Client: This site on the FAD assembly factor SdhE mixes charged side chains with prolines and alanines, across helix and loop. How does an antibody Fv satisfy those charges and also cover such small nonpolar groups?

The target sequence is: MNMRDCNVTTPADRDSTPADESRRRKLGFRCWHRGTREMDLLLGRFADANLAAMSDAEVAELERLVEAPDPELFGWIAGTRPVPANYDTPMLAAIRDFHRRHPVSGAI

The starting Fv is: VH: EVQLVESGGGLVQPGGSLRLSCAASGFSISSPAMHWVRKAPGKGLEWVARIYASSGSTRYADSVKGRFTISADTSKNTAYLQMNSLRAEDTAVYYCSRSLSIDNMAFEYWGQGTLVTVSS VL: DIQMTQSPSSLSASVGDRVTITCRASQDIEDELAWYQEKPGKAPKLLIYSATTLQSGVPSRFSGSRSGTDFTLTISSLQPEDFATYYCQQVEYYPFTFGQGTKVEIK

This is the structural model for those sequences.
């Protein structure tokens, strides 16, 4: 089994329905399957750590953010590209802060 | 009906402080972003600050950074601008505004403004 | 910061005239440009967002266009209520910046 399909599950923080569980599992899968190792690790680890505890509004914002093209999204997270105002949001800040605390390139 | 009402403007000496309020009705200030914009006499419009009330995340124009603080109280559906160390060039009509949507940051709604005069 | 250079600073026109106002961004802002109308004693009113999209309730005589970093607001047939000051604003990157304004006056 591919562990990249696993959502981080912390059901004690919120009630959930089968549709809610399916939505979060799908989003976690999208975060892990970007097509490059670095993007998979950047988004996948963040999703594993945070997705289960997110509010519905936070889930919607992450869903919107991962629709952005990966070269732009990577540049925004890494700080190598200017961030457009409509993506300069609390969710992007949370991802940047997470990766400051858990850097991908230094892990192995 | 959507409405934004600014208050708290007035006359203040240089170095003084003033707190502006922006009471919102017809929508929740929790989303999208809320902004302050000012228009000095004989000059154009200048963006001042932005807040996402849901997280407290803020941005400021360089001209006010370190002196002004934008904040929000979602239980009162009200945004604030705390202005410290005021200078003559801060004299302006101050508007609060709301972004059109999360995807478009154009200012859809504006209050009628509140005048701040900084003069000896 | 992105400079927005608006021209002309003022113009005189008659009712029924075609009016064109231009705005140039100092760098690429995609289509993230808005146009506002300001009348004395009133707050600005959003006319156009995303360079070309007409805000709800705005008359169809107003239109916006983009060519690269050059943006244009056109009023196809000026009406008495259109005498006002017009501002462009870029909303692609913070800090958001405005053009200096164009005052449209009765000839």
């Amino acid at each position: 089994m591919n562990m990249r399909d696993c959502n981080v599950t912390t059901p004690a923080d919120r009630d959930s329905t089968p549709a809610d569980e399916s939505r979060r599992r799908k989003l976690g899968f999208r975060c892990w399957h970007r097509g490059t190792r670095e993007m998979d690790l950047l988004l996948g680890r963040f999703a594993d750590a945070n997705l289960a505890a997110m509010s519905d509004a936070e889930v919607a914002e992450l869903e919107r953010l991962v629709e952005a093209p990966d070269p732009e999204l990577f540049g925004w997270i890494a700080g190598t590209r200017p961030v457009p105002a409509n993506y300069d949001t609390p969710m992007l800040a949370a991802i940047r802060d997470f990766h400051r605390r858990h850097p991908v390139s230094g892990a192995i | 009906e959507v409405q934004l009402v600014e208050s708290g403007g007035g006359l203040v000496q240089p170095g003084g402080s003033l707190r502006l309020s922006c009471a919102a009705s017809g929508f929740s200030i929790s989303s999208p972003a809320m902004h302050w914009v000012r228009k000095a006499p004989g000059k154009g419009l200048e963006w001042v600050a932005r807040i996402y009330a849901s997280s407290g995340s803020t941005r400021y124009a360089d001209s006010v950074k370190g002196r002004f603080t934008i904040s929000a109280d979602t239980s009162k559906n009200t945004a604030y601008l705390q202005m410290n160390s005021l200078r003559a060039e801060d004299t302006a009509v101050y508007y609060c505004s709301r972004s059109l949507s999360i995807d478009n940051m154009a200012f859809e709604y504006w209050g009628q403004g509140t005048l701040v005069t900084v003069s000896s | 910061d992105i400079q927005m250079t608006q021209s002309p600073s003022s113009l005189s026109a008659s009712v029924g005239d075609r009016v064109t106002i231009t705005c140039r961004a100092s760098q690429d802002i995609e289509d993230e440009l808005a146009w506002y109308q300001e009348k004395p004693g009133k707050a600005p009113k959003l006319l156009i967002y995303s360079a070309t999209t007409l805000q709800s309730g705005v008359p169809s005589r107003f239109s916006g266009s983009r060519s690269g970093t050059d943006f244009t607001l056109t009023i196809s047939s000026l009406q008495p209520e259109d005498f006002a000051t017009y501002y462009c604003q870029q909303v692609e990157y913070y800090p958001f910046t405005f053009g200096q304004g164009t005052k449209v006056e009765i000839k």

Consultant: Buried charges generally need partners, while nonpolar patches need a close fit. Every structure and binding outcome here is a prediction, with no measurement behind it. Numbering is sequential along each chain; binder residues are marked VH or VL, and the others are the target's.

Initially, VH R50 and VH R59 engage D88, VH Y52 lies against T89 and P90, and CDR-H3 reaches R64, A85 and N86. CDR-L3 covers P82 through A85. Each step is compared with the template, the best design so far.

Client: What do VH I102L and VH D103T together do to affinity?

Consultant: They sharply reduce predicted affinity. In the template, VH I102 rests on R64, while VH D103 forms a salt bridge with R64 and a backbone hydrogen bond to N86. The variant has no reliable pose, so neither its contacts nor each mutation's share can be read.

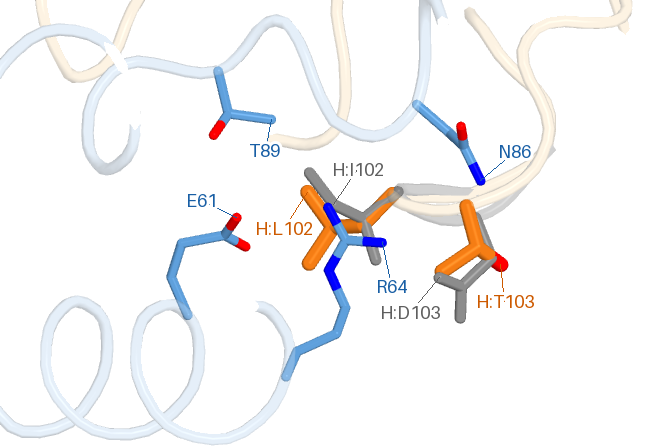
VH I102L and VH D103T are overlaid on the template pose near E61, R64, N86 and T89, with old side chains gray, new ones orange and target residues blue. Only one of the repeated predictions is pictured each time, with dashes for its possible hydrogen bonds; some don't hold up in repeat predictions, and the text doesn't count them.

Client: What happens when VH S57Y and VH D103Q are introduced?

Consultant: Predicted affinity rises, and both enter the template. VH S57 only grazed P90, whereas tyrosine hydrogen-bonds to D88 and lies across D88, T89, P90 and A93. VH Q103 rests on R64 without the old salt bridge or the bond to N86, and VH I102 loosens from R64. The tyrosine's broad coverage plausibly outweighs those losses, though this step cannot separate the mutations.

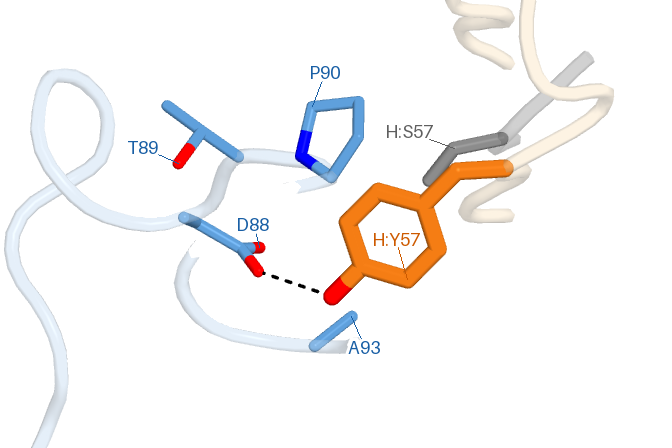
VH S57Y is shown with D88, T89, P90 and A93.

Client: Is VH Y57N a gain-of-affinity mutation?

Consultant: No, modelled affinity drops steeply. The tyrosine's contacts from D88 to A93 give way to an uncertain pose. Asparagine can hydrogen-bond too, but probably lacks the reach and surface to replace the ring.

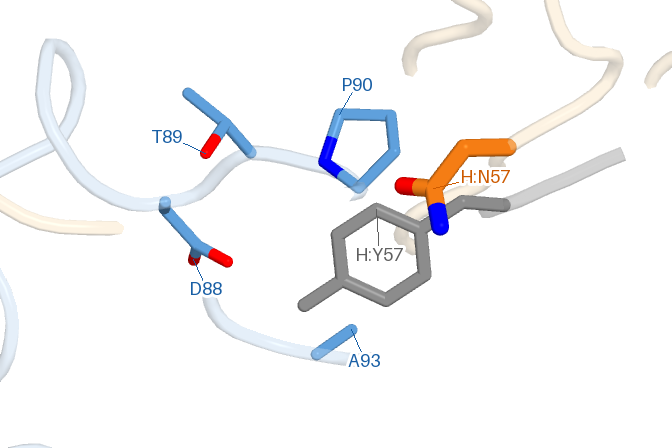
VH Y57N is shown beside D88, T89, P90 and A93.

Client: What does VL Y93N do to affinity?

Consultant: It greatly lowers predicted affinity. The tyrosine covers P82, V83 and P84, and with asparagine no dependable pose emerges. That nonpolar stretch likely suits an aromatic face better than a small amide.

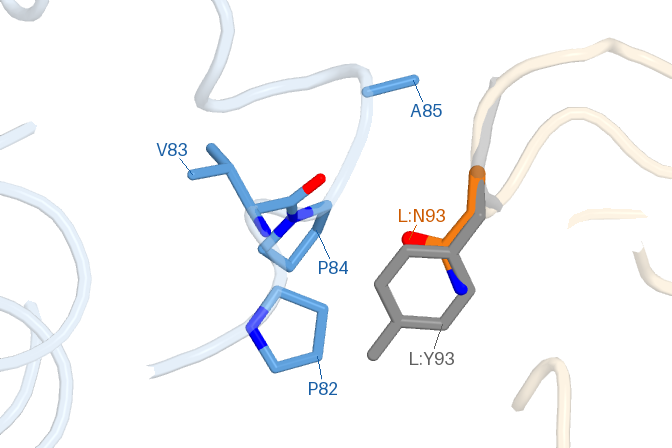
VL Y93N is laid onto the template pose beside P82, V83, P84 and A85.

Client: What happens with VH Y57V?

Consultant: Computed affinity falls. Valine keeps only the contact with P90, giving up the hydrogen bond to D88 and the wider coverage. VH R50 also loses the salt bridge it makes with D88 in the template. VH Y52 gains a hydrogen bond to the D88 backbone, apparently too little to compensate.

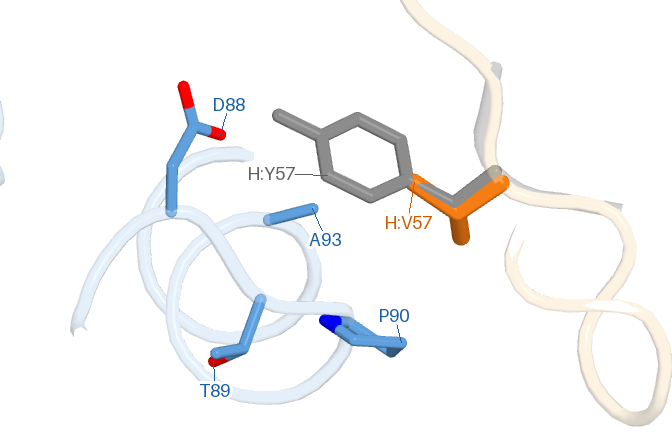
VH Y57V appears with D88, T89, P90 and A93.

Client: Does VH S55V improve affinity?

Consultant: No, predicted affinity is about unchanged. Serine and valine both sit against P90, so the added nonpolar bulk seems to buy nothing. The template keeps serine.

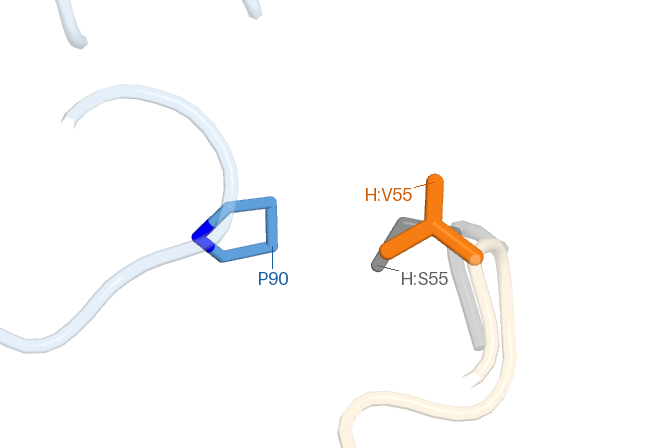
VH S55V is shown next to P90.

Client: What do VH I102A and VH N104S do to affinity?

Consultant: They raise predicted affinity, and both are carried forward. VH I102 only brushed E61, R64, N86 and T89, and alanine brushes R64 and N86. Neither residue at VH 104 holds a steady contact. The gains are next door: VH Q103 makes a backbone hydrogen bond to N86, and VH M105 settles against N86. Smaller side chains may let CDR-H3 seat better, but neither mutation can be credited alone.

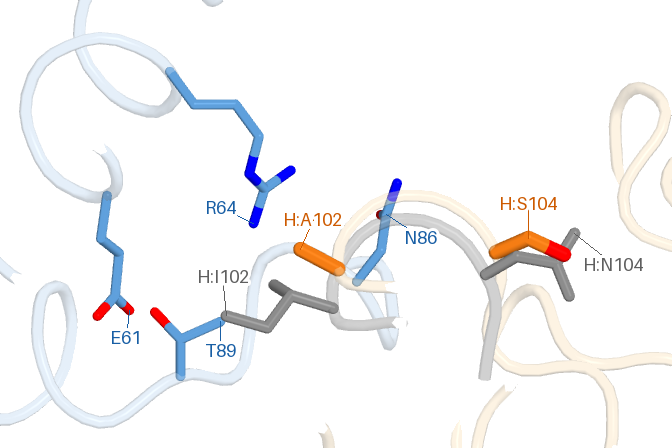
VH I102A and VH N104S are shown with E61, R64, N86 and T89.

Client: What happens when VH R50K is introduced?

Consultant: Expected affinity falls sharply. Lysine keeps the hydrogen bond to the D88 backbone but loses the salt bridge. VH M105 slips off N86, although VL Y94 gains a hydrogen bond to D88. Charge alone seems insufficient: arginine's broad guanidinium group can probably reach backbone and carboxylate together.

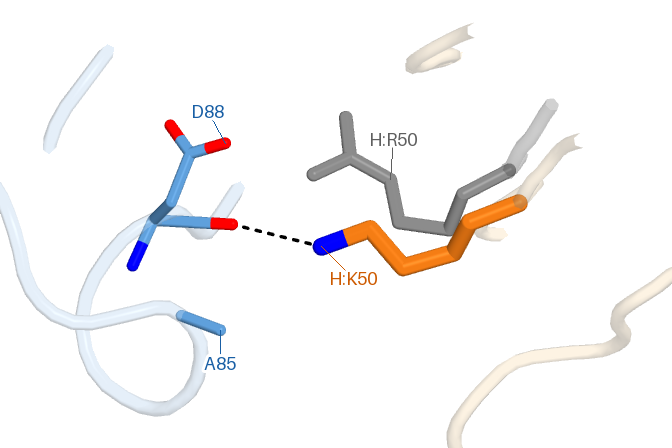
VH R50K is shown near A85 and D88.

Client: Is VH Y57I with VH A102Y a gain?

Consultant: No, predicted affinity is far lower. The mutations remove the ring spanning D88 to A93 and add bulk where alanine lightly met R64 and N86. The resulting pose is too uncertain to show which matters more.

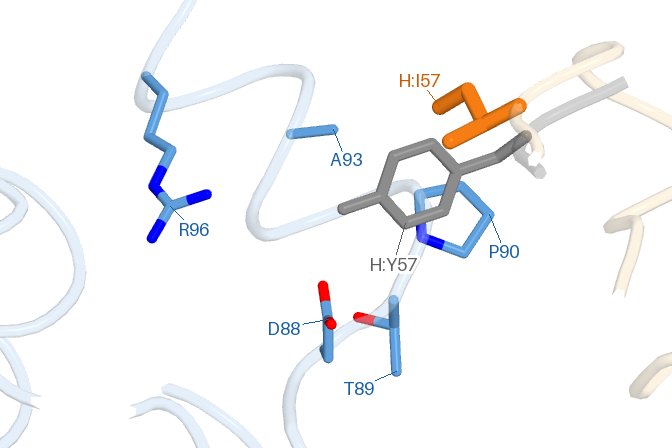
VH Y57I is shown with D88, T89, P90, A93 and R96.

Client: What do VH Y52I and VH R59K do?

Consultant: They reduce modelled affinity. The tyrosine lay against T89 and P90, while isoleucine only skims those and D88. VH K59 preserves its salt bridge to D88, but VH R50 loses its own. Looser packing may unsettle the charges around D88, though either mutation could be responsible.

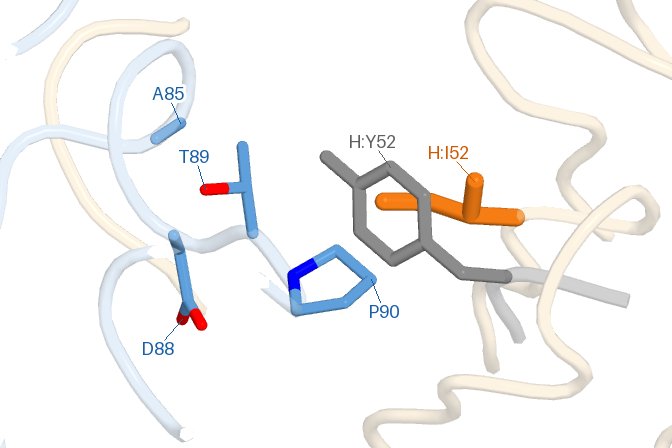
VH Y52I is shown among A85, D88, T89 and P90.

Client: What happens with VL F96W?

Consultant: Predicted affinity drops a long way. Phenylalanine sits against A85, and tryptophan yields no trustworthy pose. The larger ring may not fit there.

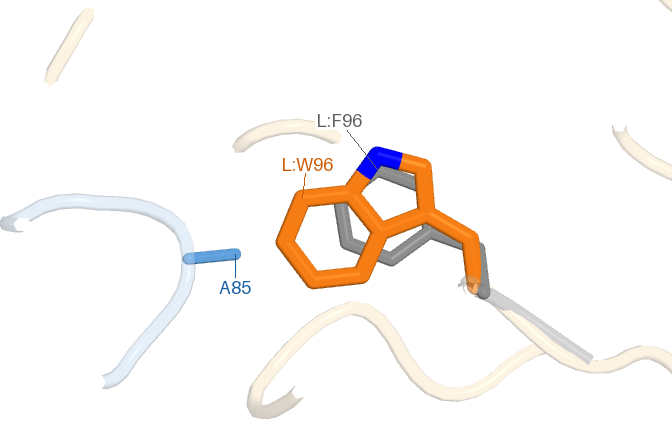
VL F96W is overlaid on the template pose next to A85.

Client: Is VH Y57I alone a gain?

Consultant: No, it reduces predicted affinity. Like valine, isoleucine contacts only P90, losing the bond to D88 and the rest of the tyrosine's coverage. The decline is milder than with VH A102Y alongside, suggesting that the bulky residue at VH 102 added a penalty.

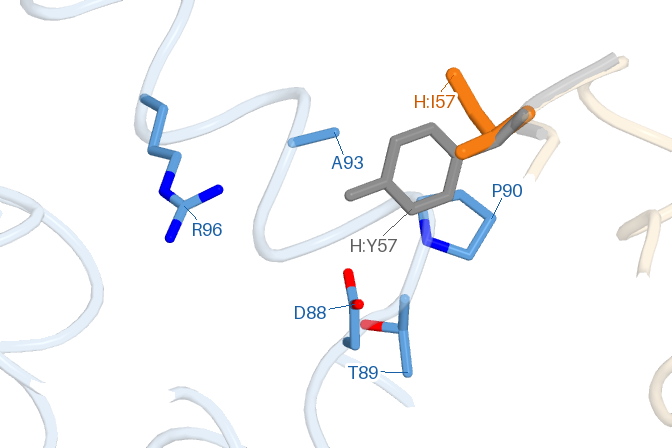
VH Y57I appears beside D88, T89, P90, A93 and R96.

Client: What do VH R50H and VL Y93R do to affinity?

Consultant: They greatly reduce computed affinity, and the pose is unresolved. Histidine is shorter than the arginine that held D88 and mostly uncharged, while the new arginine puts charge where a ring covered P82 through P84. Either could hurt, and this step cannot distinguish them.

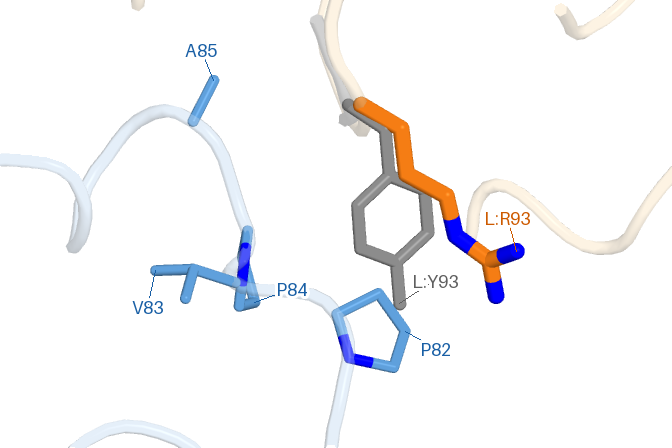
VL Y93R is laid onto the template pose by P82, V83, P84 and A85.

Client: What happens when VL E92K is introduced?

Consultant: Predicted affinity rises, and lysine joins the template. The backbone-to-backbone hydrogen bond with A85 persists, and lysine adds packing against P84, probably through its long hydrocarbon stem. No new salt bridge appears, so any role for the charge reversal is uncertain.

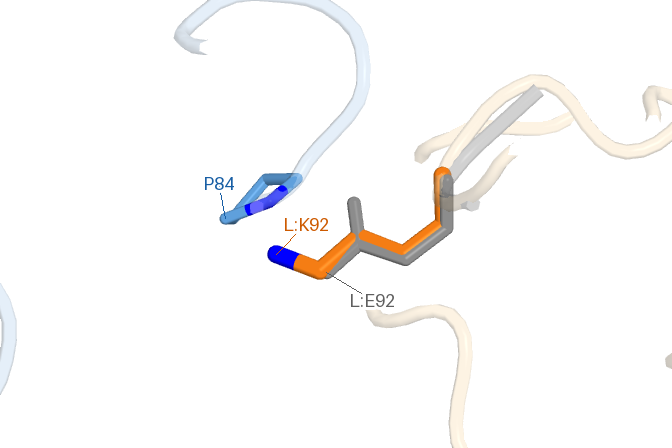
VL E92K is shown beside P84.

Client: Is VH Y52M a gain-of-affinity mutation?

Consultant: No, modelled affinity declines. Methionine meets T89 and P90 just as tyrosine does, so the contacts do not explain it. A rigid, flat ring may simply fit the proline better.

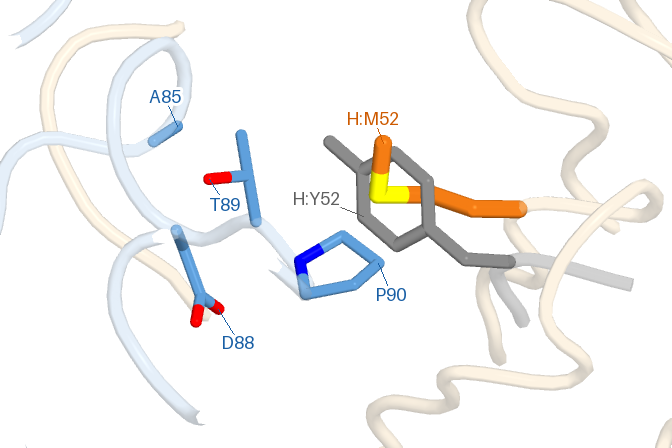
VH Y52M is shown with A85, D88, T89 and P90.

Client: What do VH A102K and VL K92E do?

Consultant: They lower predicted affinity. VH A102 by now rests on R64, and lysine does too, bringing like charges close. VL E92 keeps the backbone bond to A85 but gives up P84. That reversal undoes an earlier gain and could account for the decline, leaving the effect of VH A102K unclear.

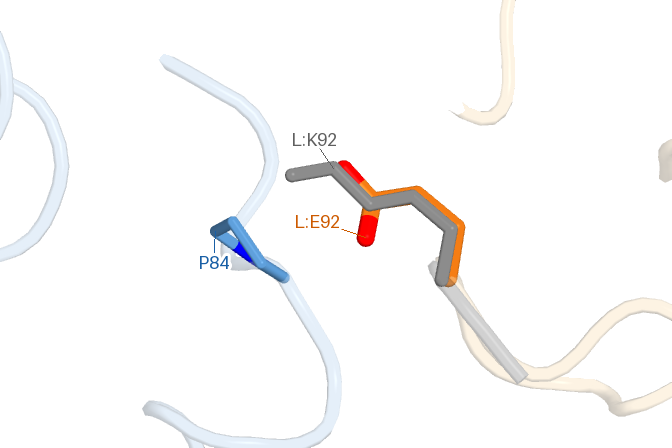
VL K92E is shown next to P84.

Client: Which design comes out best overall?

Consultant: The one carrying VH S57Y, VH I102A, VH D103Q, VH N104S and VL E92K. It is predicted to bind far better than the starting Fv, with a confidently modelled interface.

Its sequence is: VH: EVQLVESGGGLVQPGGSLRLSCAASGFSISSPAMHWVRKAPGKGLEWVARIYASSGYTRYADSVKGRFTISADTSKNTAYLQMNSLRAEDTAVYYCSRSLSAQSMAFEYWGQGTLVTVSS VL: DIQMTQSPSSLSASVGDRVTITCRASQDIEDELAWYQEKPGKAPKLLIYSATTLQSGVPSRFSGSRSGTDFTLTISSLQPEDFATYYCQQVKYYPFTFGQGTKVEIK

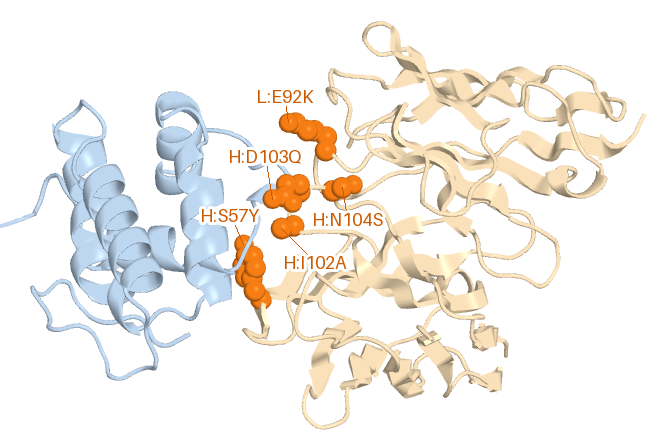
The final complex shows the target in pale blue, the binder in pale orange and the side chains that differ from the start as orange spheres.

Client: So what does this target want from a binder?

Consultant: The predictions favor surrounding D88 with arginine at VH 50, a positive partner at VH 59 and tyrosine at VH 57. That tyrosine and VH Y52 also cover T89 and P90, while VH 55 accepts serine or valine.

Along P82 through A85, they favor tyrosine at VL 93, lysine at VL 92 with its backbone bonded to A85, and phenylalanine at VL 96. In CDR-H3, they favor small residues at VH 102 and VH 104, taken as a pair, with VH Q103 and VH M105 meeting N86. The best design manages without a salt bridge to R64.

They argue against replacing the tyrosines at VH 52, VH 57 or VL 93 with the nonaromatic residues tried, treating lysine as equivalent to VH R50, enlarging VL F96 and, more tentatively, putting a bulky ring at VH 102.